Scientist: The target is a DUF985 domain-containing protein from Basidiomycota, possibly just one domain of it. Its sequence is: MTTSPDYMSYTIPNSVLIKQLKMIQHTEGGFFAETDRQEEQVPSPWAVGKAMRPLATSIYYLLTPDEPSGVFHMNKSATMHVLHQGRAEYTLITPGTPPKVERKVMGPNIHAGEVLQLLVPTGVWKMSRLLPKDREAAASQEDGKECYGCLITEVVFPGFVWQDHAFLTPSGFFELFRDHDSPEARELIKHVKNE

The starting binder is a nanobody: QVQLQESGGGLVQAGGSLRLSCAASGRTGSTYDMGWFRQAPGKEREFVAAVYWNDGSTYNADSVKGRFTISRDNAKNTVSLQMNSLKPEDTAVYYCAAVRFPTANPDELNYWGQGTQVTVSS

The predicted pose of the binder on its target:
Amino acid sequence: MTTSPDYMSYTIPNSVLIKQLKMIQHTEGGFFAETDRQEEQVPSPWAVGKAMRPLATSIYYLLTPDEPSGVFHMNKSATMHVLHQGRAEYTLITPGTPPKVERKVMGPNIHAGEVLQLLVPTGVWKMSRLLPKDREAAASQEDGKECYGCLITEVVFPGFVWQDHAFLTPSGFFELFRDHDSPEARELIKHVKNE
Amino acid sequence: QVQLQESGGGLVQAGGSLRLSCAASGRTGSTYDMGWFRQAPGKEREFVAAVYWNDGSTYNADSVKGRFTISRDNAKNTVSLQMNSLKPEDTAVYYCAAVRFPTANPDELNYWGQGTQVTVSS
């Protein structure tokens, strides 16, 4: 009898990914490993003074049931996210009056409208998480911590430097949603880093 | 919005020093990268130095590297530019700028001060 696999064939266990790809915990949540940093430097159109940046950088990024969500952050550079296995929900907030909130699932079920690639433009706040039902499924199974997650590659161009990164703060969130308080905004604040 | 006010400009002899200051008012608690630009008569505005909000790191234009030091008082949301070993070529109107992070769109979130004149006599 056909059953859905653990989110459509979650093939590589999380502990194997972390060990073999030499991943470490990320300050945004989840695990990461840098895979490339181009030696070529370019002036960034988004950085103050067109400061020089690597041409591009890339990382692996992994959410697991033990590290199931990130926090809102942004980069001045654009970031392409490319799925390897599993799924996660991405929440994107584009600043504006009102701010635009979008939710997209990165995952292998393209028939359900999940996406294999996600480009996040400059200046867009993003966070990702395992879906609640996937966390529940993982918790109900003895090996669930190994069989649920989301592994992606992120490519940042111009390449990542910390000067281009920011976490969303509570005060920044209230500036973003000052005149548009809603049940959705009250839920989103839970994913804002308090420091 | 953010308002920026520069101070500390003036006349100084070559080899001398000046310290510029920029006070930000209006929105507080937002993240801003801060910087200094300058414009000499007949020239385009050029970048001088920046300090980044997230880690306080700095970036200087090659023309002022080793002579100018940007610094930031996070509690007061002010930024300063210590200018040493001044040259006549440093003569310009100096502008403070703030770029609101998370939006790096220059058309929406770049804020500029009115400028302060620095004149370096030979």
């Amino acid at each position: 009898m056909t059953t859905s696999p653990d989110y459509m064939s979650y093939t590589i266990p999380n502990s194997v990914l972390i060990k073999q790809l030499k991943m470490i915990q990320h300050t945004e949540g989840g695990f990461f490993a840098e895979t490339d940093r181009q030696e070529e430097q370019v002036p960034s159109p988004w950085a103050v003074g067109k400061a020089m940046r690597p041409l591009a950088t890339s990382i692996y990024y992994l959410l697991t049931p033990d590290e199931p969500s990130g926090v809102f952050h942004m980069n001045k550079s654009a970031t392409m996210h490319v799925l390897h296995q599993g799924r996660a929900e991405y929440t994107l907030i584009t600043p504006g009056t009102p701010p635009k909130v979008e939710r997209k699932v990165m995952g292998p079920n393209i028939h359900a409208g999940e996406v294999l690639q996600l480009l996040v433009p400059t200046g867009v706040w993003k966070m990702s998480r395992l879906l609640p039902k996937d966390r529940e499924a993982a918790a109900s199974q003895e090996d669930g911590k190994e069989c649920y997650g989301c592994l992606i590659t992120e490519v940042v161009f111009p390449g990542f430097v910390w000067q281009d990164h920011a976490f969303l703060t509570p005060s920044g969130f209230f500036e973003l949603f000052r005149d548009h308080d809603s049940p959705e905004a009250r839920e989103l604040i839970k994913h804002v880093k308090n420091e | 919005q953010v308002q920026l006010q520069e101070s500390g400009g003036g006349l100084v002899q070559a080899g001398g020093s000046l310290r510029l200051s920029c006070a930000a008012s209006g929105r507080t608690g937002s993240t801003y990268d801060m910087g200094w630009f300058r414009q000499a008569p007949g020239k385009e505005r050029e970048f001088v130095a920046a300090v980044y909000w997230n880690d306080g790191s700095t970036y200087n234009a090659d023309s002022v590297k080793g002579r100018f030091t940007i610094s930031r008082d996070n509690a007061k949301n002010t930024v300063s530019l210590q200018m040493n070993s001044l040259k006549p070529e440093d003569t310009a109107v100096y502008y403070c700028a703030a770029v609101r992070f998370p939006t790096a769109n220059p058309d929406e979130l770049n804020y500029w001060g009115q400028g302060t004149q620095v004149t370096v006599s030979s």

Which site are we looking at?

Colleague: A surface of loops, strands and helices that includes the target's S44–A51 loop, M74, K76, W125 and much of W162–D179. Numbering is sequential along each chain and follows no antibody scheme. None of these binders has been made or tested, so all structures and binding effects are predictions.

Scientist: The first step is R27F+Y59F, in the binder's CDR1 and CDR2. What do the original residues touch, and what happens?

Colleague: The starting nanobody has no reliable placement on the target, so their contacts are unknown. The variant ranks lower, and its placement is also uncertain.

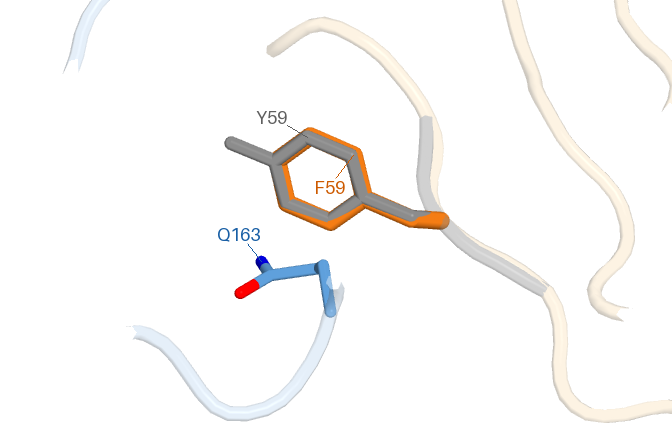
Y59F near target Q163, with the old binder laid onto the new pose, the old side chain gray, the new one orange and target residues blue. Here and below, any dashes link polar atoms that lie close in one sampled model; some don't hold up in repeat predictions, and the text doesn't count them.

Scientist: What about A50Y, a much larger side chain in CDR2?

Colleague: It is less likely to bind than the start, by the model. Without a dependable pose, the cause stays open.

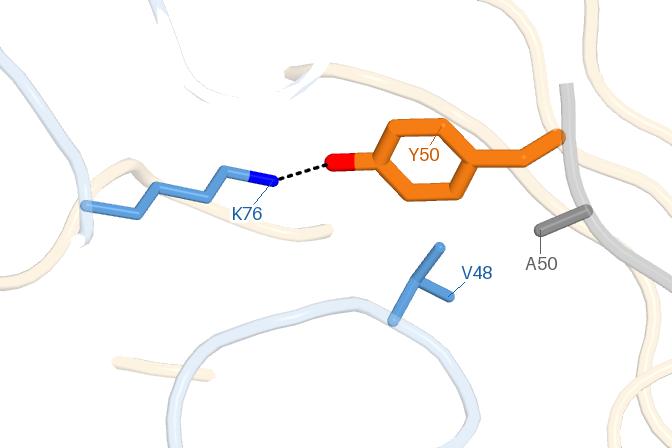
A50Y with target V48 and K76.

Scientist: And G29K+N54D, adding a positive charge to CDR1 and a negative one to CDR2?

Colleague: That ranks lower than the start, again with no trustworthy contacts to explain it.

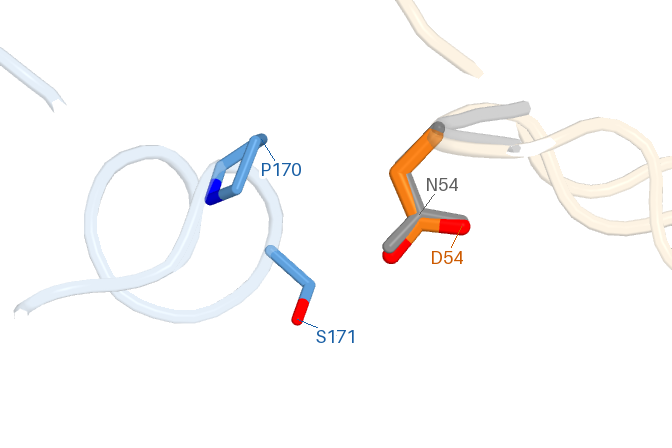
N54D with target P170 and S171, the old binder laid onto the new pose.

Scientist: D33N+V99W removes a CDR1 charge and enlarges a CDR3 residue. How does it fare?

Colleague: It ranks lower and cannot be placed reliably either. The start remains the running best.

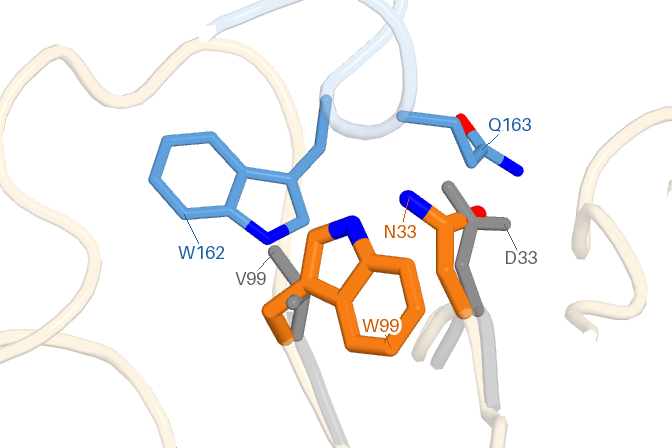
V99W and D33N with target W162 and Q163, the old binder laid onto the new pose.

Scientist: S30Y+D55P puts an aromatic ring in CDR1 and a proline in CDR2. What follows?

Colleague: The pair ranks higher and becomes the running best, now with a credible pose. Y30 rests against target E175, while P55 makes no consistent contact. Tyrosine may supply packing surface and proline may stiffen its loop, but neither mutation is assessed alone.

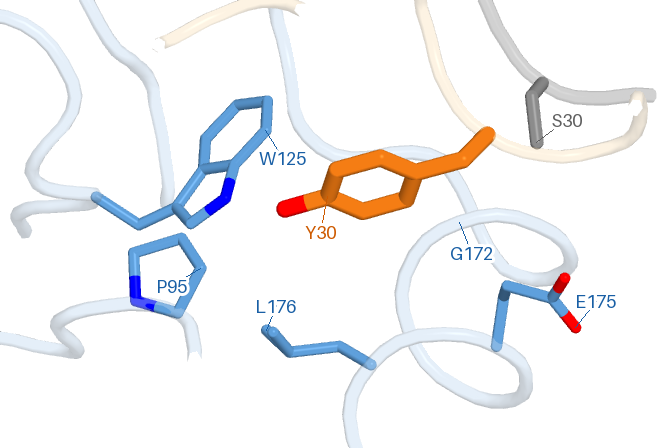
S30Y with target P95, W125, G172, E175 and L176.

Scientist: Next door in CDR1 is T31L. Does the threonine touch anything?

Colleague: Nothing on the target consistently. The mutant is more likely to bind, by the model, so L31 joins Y30 and P55 in the running best. Leucine has no steady target partner either, leaving the gain unexplained.

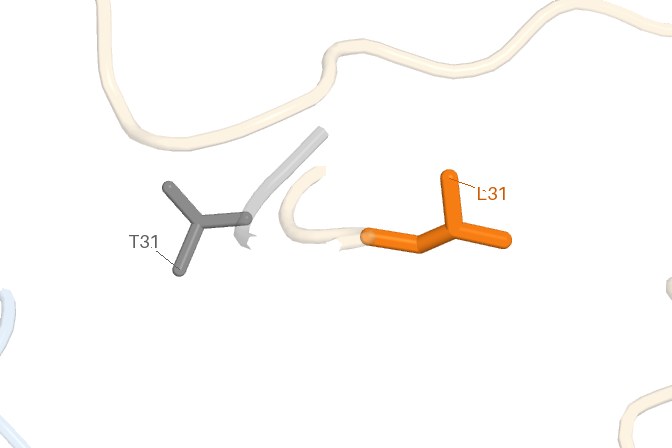
T31L, with no target residue close enough to draw.

Scientist: What does D33E+N105D change?

Colleague: D33 lies against target V48 and forms a salt bridge with target K76, while N105 in CDR3 has no regular contact. The variant ranks far lower, and its pose becomes uncertain. Glutamate's extra length might spoil the bridge, or the added charge at 105 might be responsible.

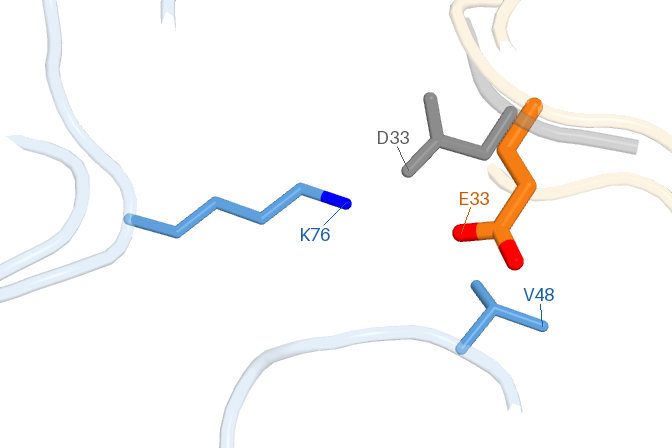
D33E with target V48 and K76, the variant laid onto the earlier pose.

Scientist: And R27E+P102F?

Colleague: R27 forms a salt bridge with target E175, though it also sits near the positive target R178. P102 in CDR3 leans on target W125. By the model, this pair is far less likely to bind, and no reliable pose remains. Charge repulsion from E175 or a bulkier, less constrained CDR3 could be the cause.

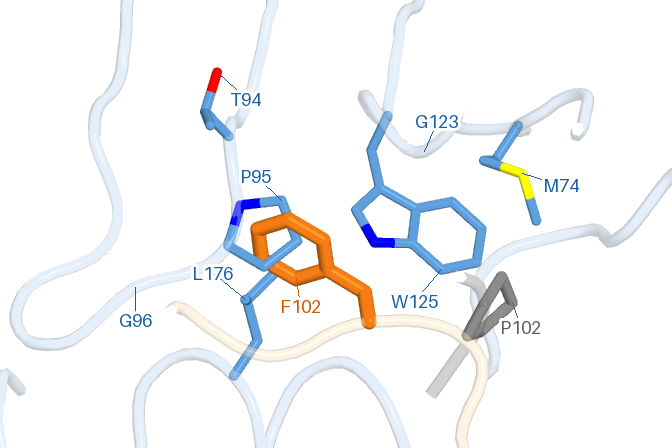
P102F with target M74, T94, P95, G96, G123, W125 and L176, the variant laid onto the earlier pose.

Scientist: V99T swaps a methyl for a hydroxyl in CDR3. Does that matter?

Colleague: V99 packs against target V48. The mutant ranks lower, so valine stays. Threonine only grazes V48, suggesting some loss of hydrophobic contact in this setting.

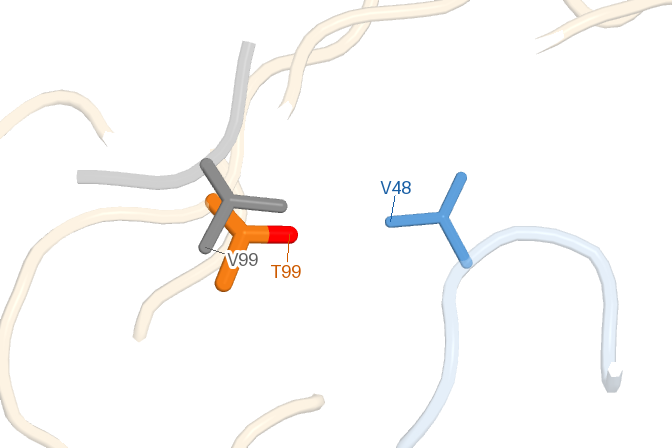
V99T with target V48.

Scientist: What about Y59N+F101Q, replacing aromatic rings with amides?

Colleague: Y59 covers target G49 and A51, and F101 in CDR3 meets target W125. The variant ranks far lower and has no dependable placement. Smaller polar groups probably replace that packing poorly, though either mutation could dominate.

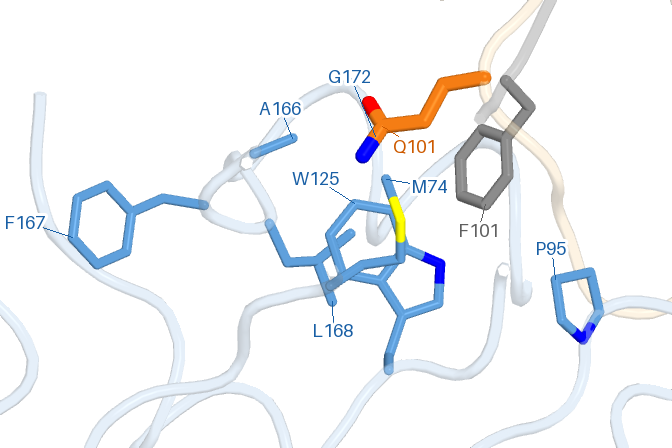
F101Q with target M74, P95, W125, A166, F167, L168 and G172, the variant laid onto the earlier pose.

Scientist: And Y59R+F101M, at those same contacts?

Colleague: Far less likely to bind, by the model, and again the pose is uncertain. Keeping 101 hydrophobic is not enough alongside R59, so a flat ring may matter at one or both positions.

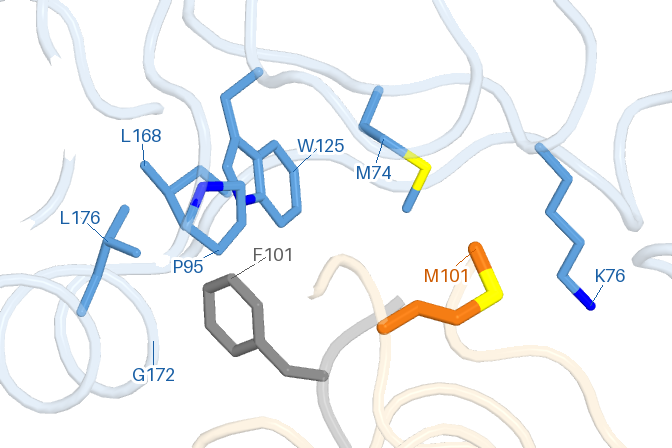
F101M with target M74, K76, P95, W125, L168, G172 and L176.

Scientist: How does L109F do, farther along CDR3?

Colleague: L109 has no lasting contact with the target. The mutant ranks far lower. Phenylalanine has none either, so the contacts offer no explanation, though its ring might disturb the loop's shape.

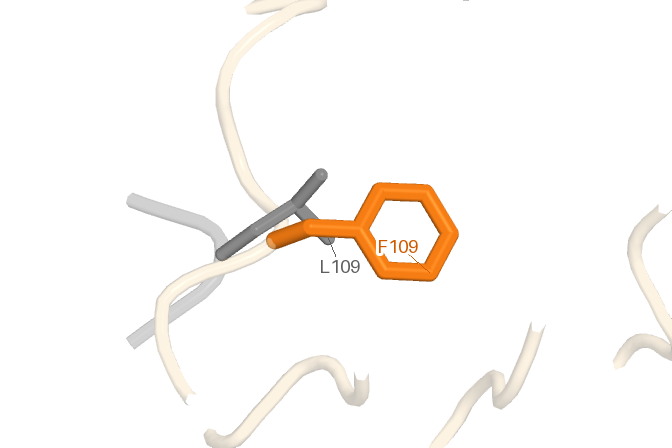
L109F, the old binder laid onto the new pose, with no target residue close enough to draw.

Scientist: What do the residues replaced in Y52V+P102M contribute?

Colleague: Y52 in CDR2 hydrogen-bonds to the backbone of target V48 and packs against target V48 and Q163, while P102 touches target W125. The pair ranks far lower, without a reliable pose. Valine lacks tyrosine's reach and hydroxyl, a plausible cost, but losing the proline may also count.

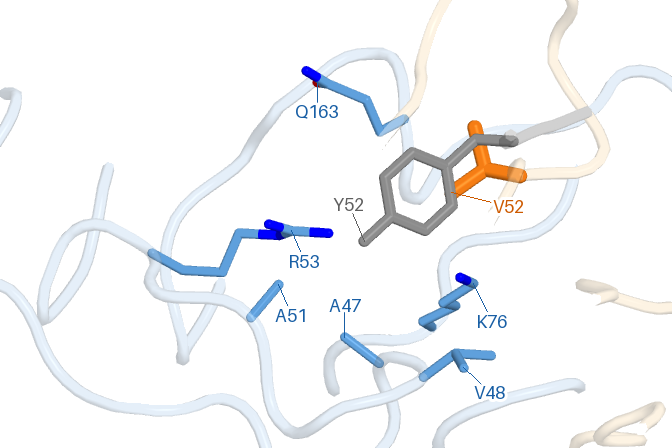
Y52V with target A47, V48, A51, R53, K76 and Q163.

Scientist: R27K+N54Q keeps a positive charge and an amide. What happens?

Colleague: R27 pairs with target E175, and N54 rests on target W162 and hydrogen-bonds to its backbone. The model makes this variant far less likely to bind. The pose shifts: K27 has no steady partner, and Q54 hydrogen-bonds to target T169 and the backbones of target F167 and T169. Binder F37 and Y59 gain packing on target G49 and Q163, respectively, but Y30 leaves target E175 and binder F47 leaves target V48 and G49. The new contacts apparently fail to compensate.

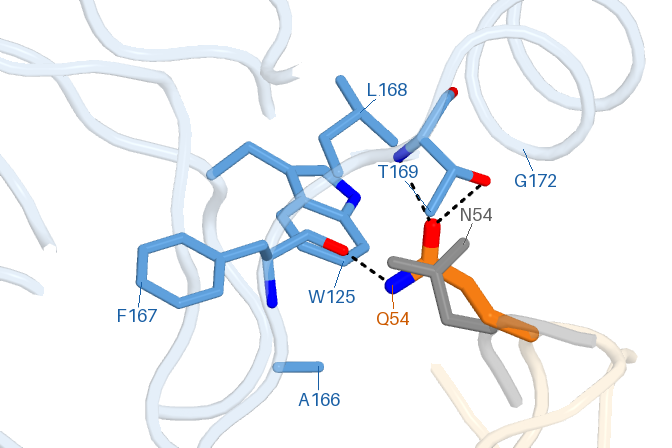
N54Q with target W125, A166, F167, L168, T169 and G172, the old binder laid onto the new pose.

Scientist: And V99T+L109I, both in CDR3?

Colleague: In the running best, V99 touches target V48 and L109 has no steady partner. This pair ranks far higher, and both mutations are carried forward. T99 only brushes V48, and I109 makes no regular contact, but the pose shifts. Y30 gains a hydrogen bond to target W125 and packing against target W125 and L176, while binder P106 leaves target W46.

Since V99T alone ranks lower, L109I makes the difference when T99 is present, though its effect alone is unknown. It may reshape CDR3 in a way that seats CDR1 better.

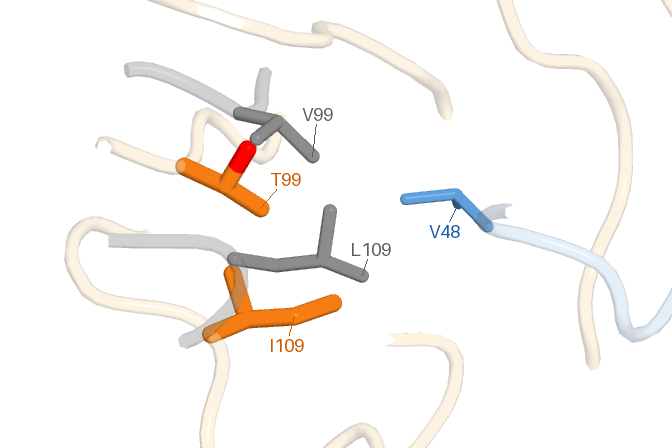
V99T and L109I with target V48.

Scientist: What about T103L+A104V, adding hydrophobic bulk to CDR3?

Colleague: T103 and A104 form backbone-to-backbone hydrogen bonds with target W46 and P45, respectively, and A104 nestles against target P45, W46 and K50. The variant ranks far lower. Neither new residue holds a contact, and in the shifted pose Y30 loses target W125 and binder Y32 loses target K76. Larger side chains may keep the backbones apart.

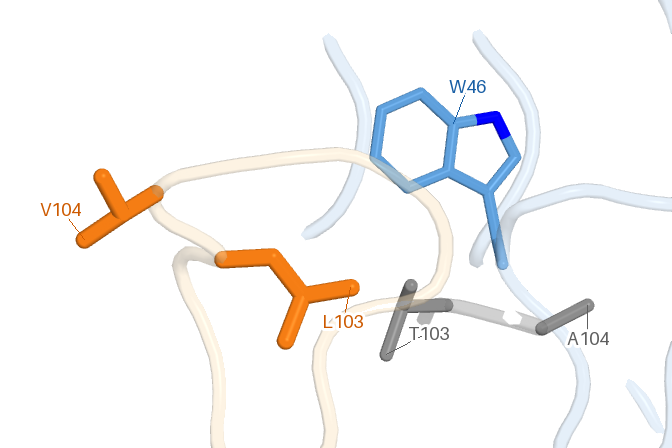
A104V and T103L with target W46, the old binder laid onto the new pose.

Scientist: How does Y32H+P102V compare?

Colleague: Y32 in CDR1 lies against target M74 and K76, and P102 now touches those plus target W46 and G123. By the model, the variant is less likely to bind. H32 only skims target M74, K76 and A166, while V102 moves onto target P95, W125, G172, E175 and L176. Y30 gains target S171, and N54 bonds to the backbones of target Q163 and H165, but R27 loses its E175 bridge and Y30 loses W125. Valine may be displacing Y30, although the histidine's share cannot be separated.

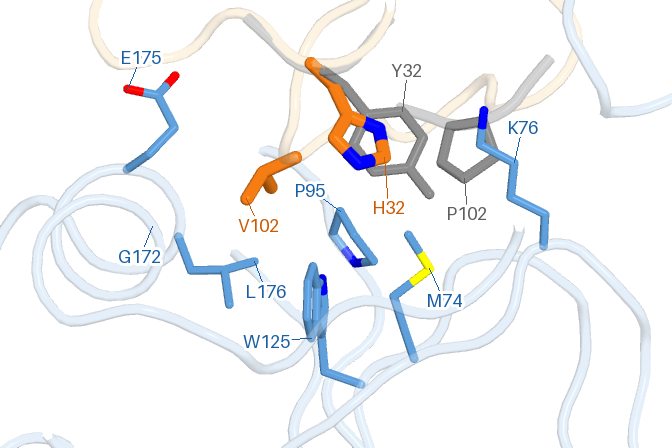
P102V and Y32H with target M74, K76, P95, W125, G172, E175 and L176, the old binder laid onto the new pose.

Scientist: And D33E+A104T?

Colleague: D33 bridges to target K76, and A104 fits against target P45, W46 and K50. The pair ranks far lower, with no trustworthy pose. Both side chains grow, so crowding is plausible at either position.

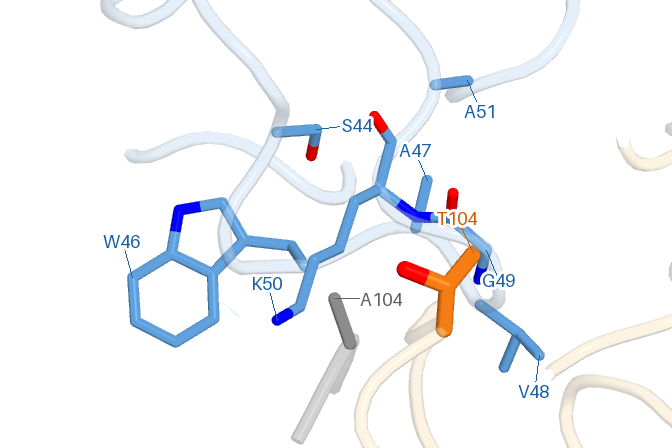
A104T with target S44, W46, A47, V48, G49, K50 and A51, the variant laid onto the earlier pose.

Scientist: Which design is best overall?

Colleague: The one carrying S30Y+T31L+D55P+V99T+L109I. It ranks far higher than the start and has a confidently predicted interface. Its sequence is: QVQLQESGGGLVQAGGSLRLSCAASGRTGYLYDMGWFRQAPGKEREFVAAVYWNPGSTYNADSVKGRFTISRDNAKNTVSLQMNSLKPEDTAVYYCAATRFPTANPDEINYWGQGTQVTVSS

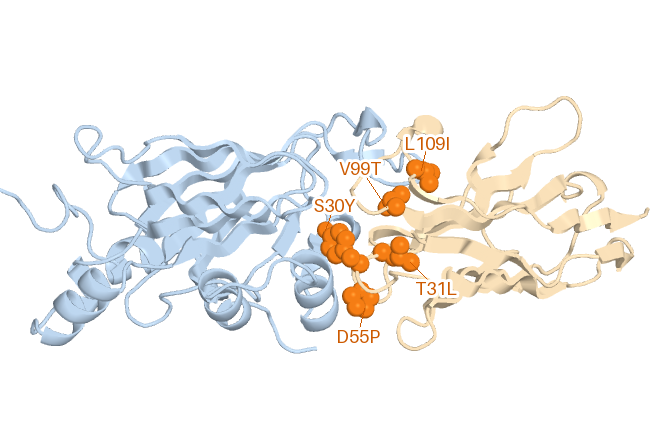
The whole final complex, with the target pale blue, the binder pale orange and side chains that differ from the start as orange spheres.

Scientist: So what does this target want from a binder?

Colleague: The predictions favor aromatic side chains that both pack and hydrogen-bond: Y30 at the target patch around W125 and L176, Y52 at target V48, and binder W53 against target W125 and the backbone of target F167. Binder F37 and F47 in the framework, with A50 and Y59, also surround the target's V48 loop. Binder Y32 covers target M74 and K76, and N54 bonds to the backbone of target W162. The favored charges are a short acid at 33 facing target K76 and arginine at 27 facing target E175 and D179.

In CDR3, they favor a compact P102, T103 and A104, with backbone bonds to target P45 and W46. Away from steady contact, they prefer leucine at 31 and isoleucine at 109 alongside T99. They argue against phenylalanine at 109 and, with the caution that these mutations come in pairs, against enlarging 102–104, lengthening D33 or N54, replacing R27, or removing the rings at 32, 52, 59 and 101.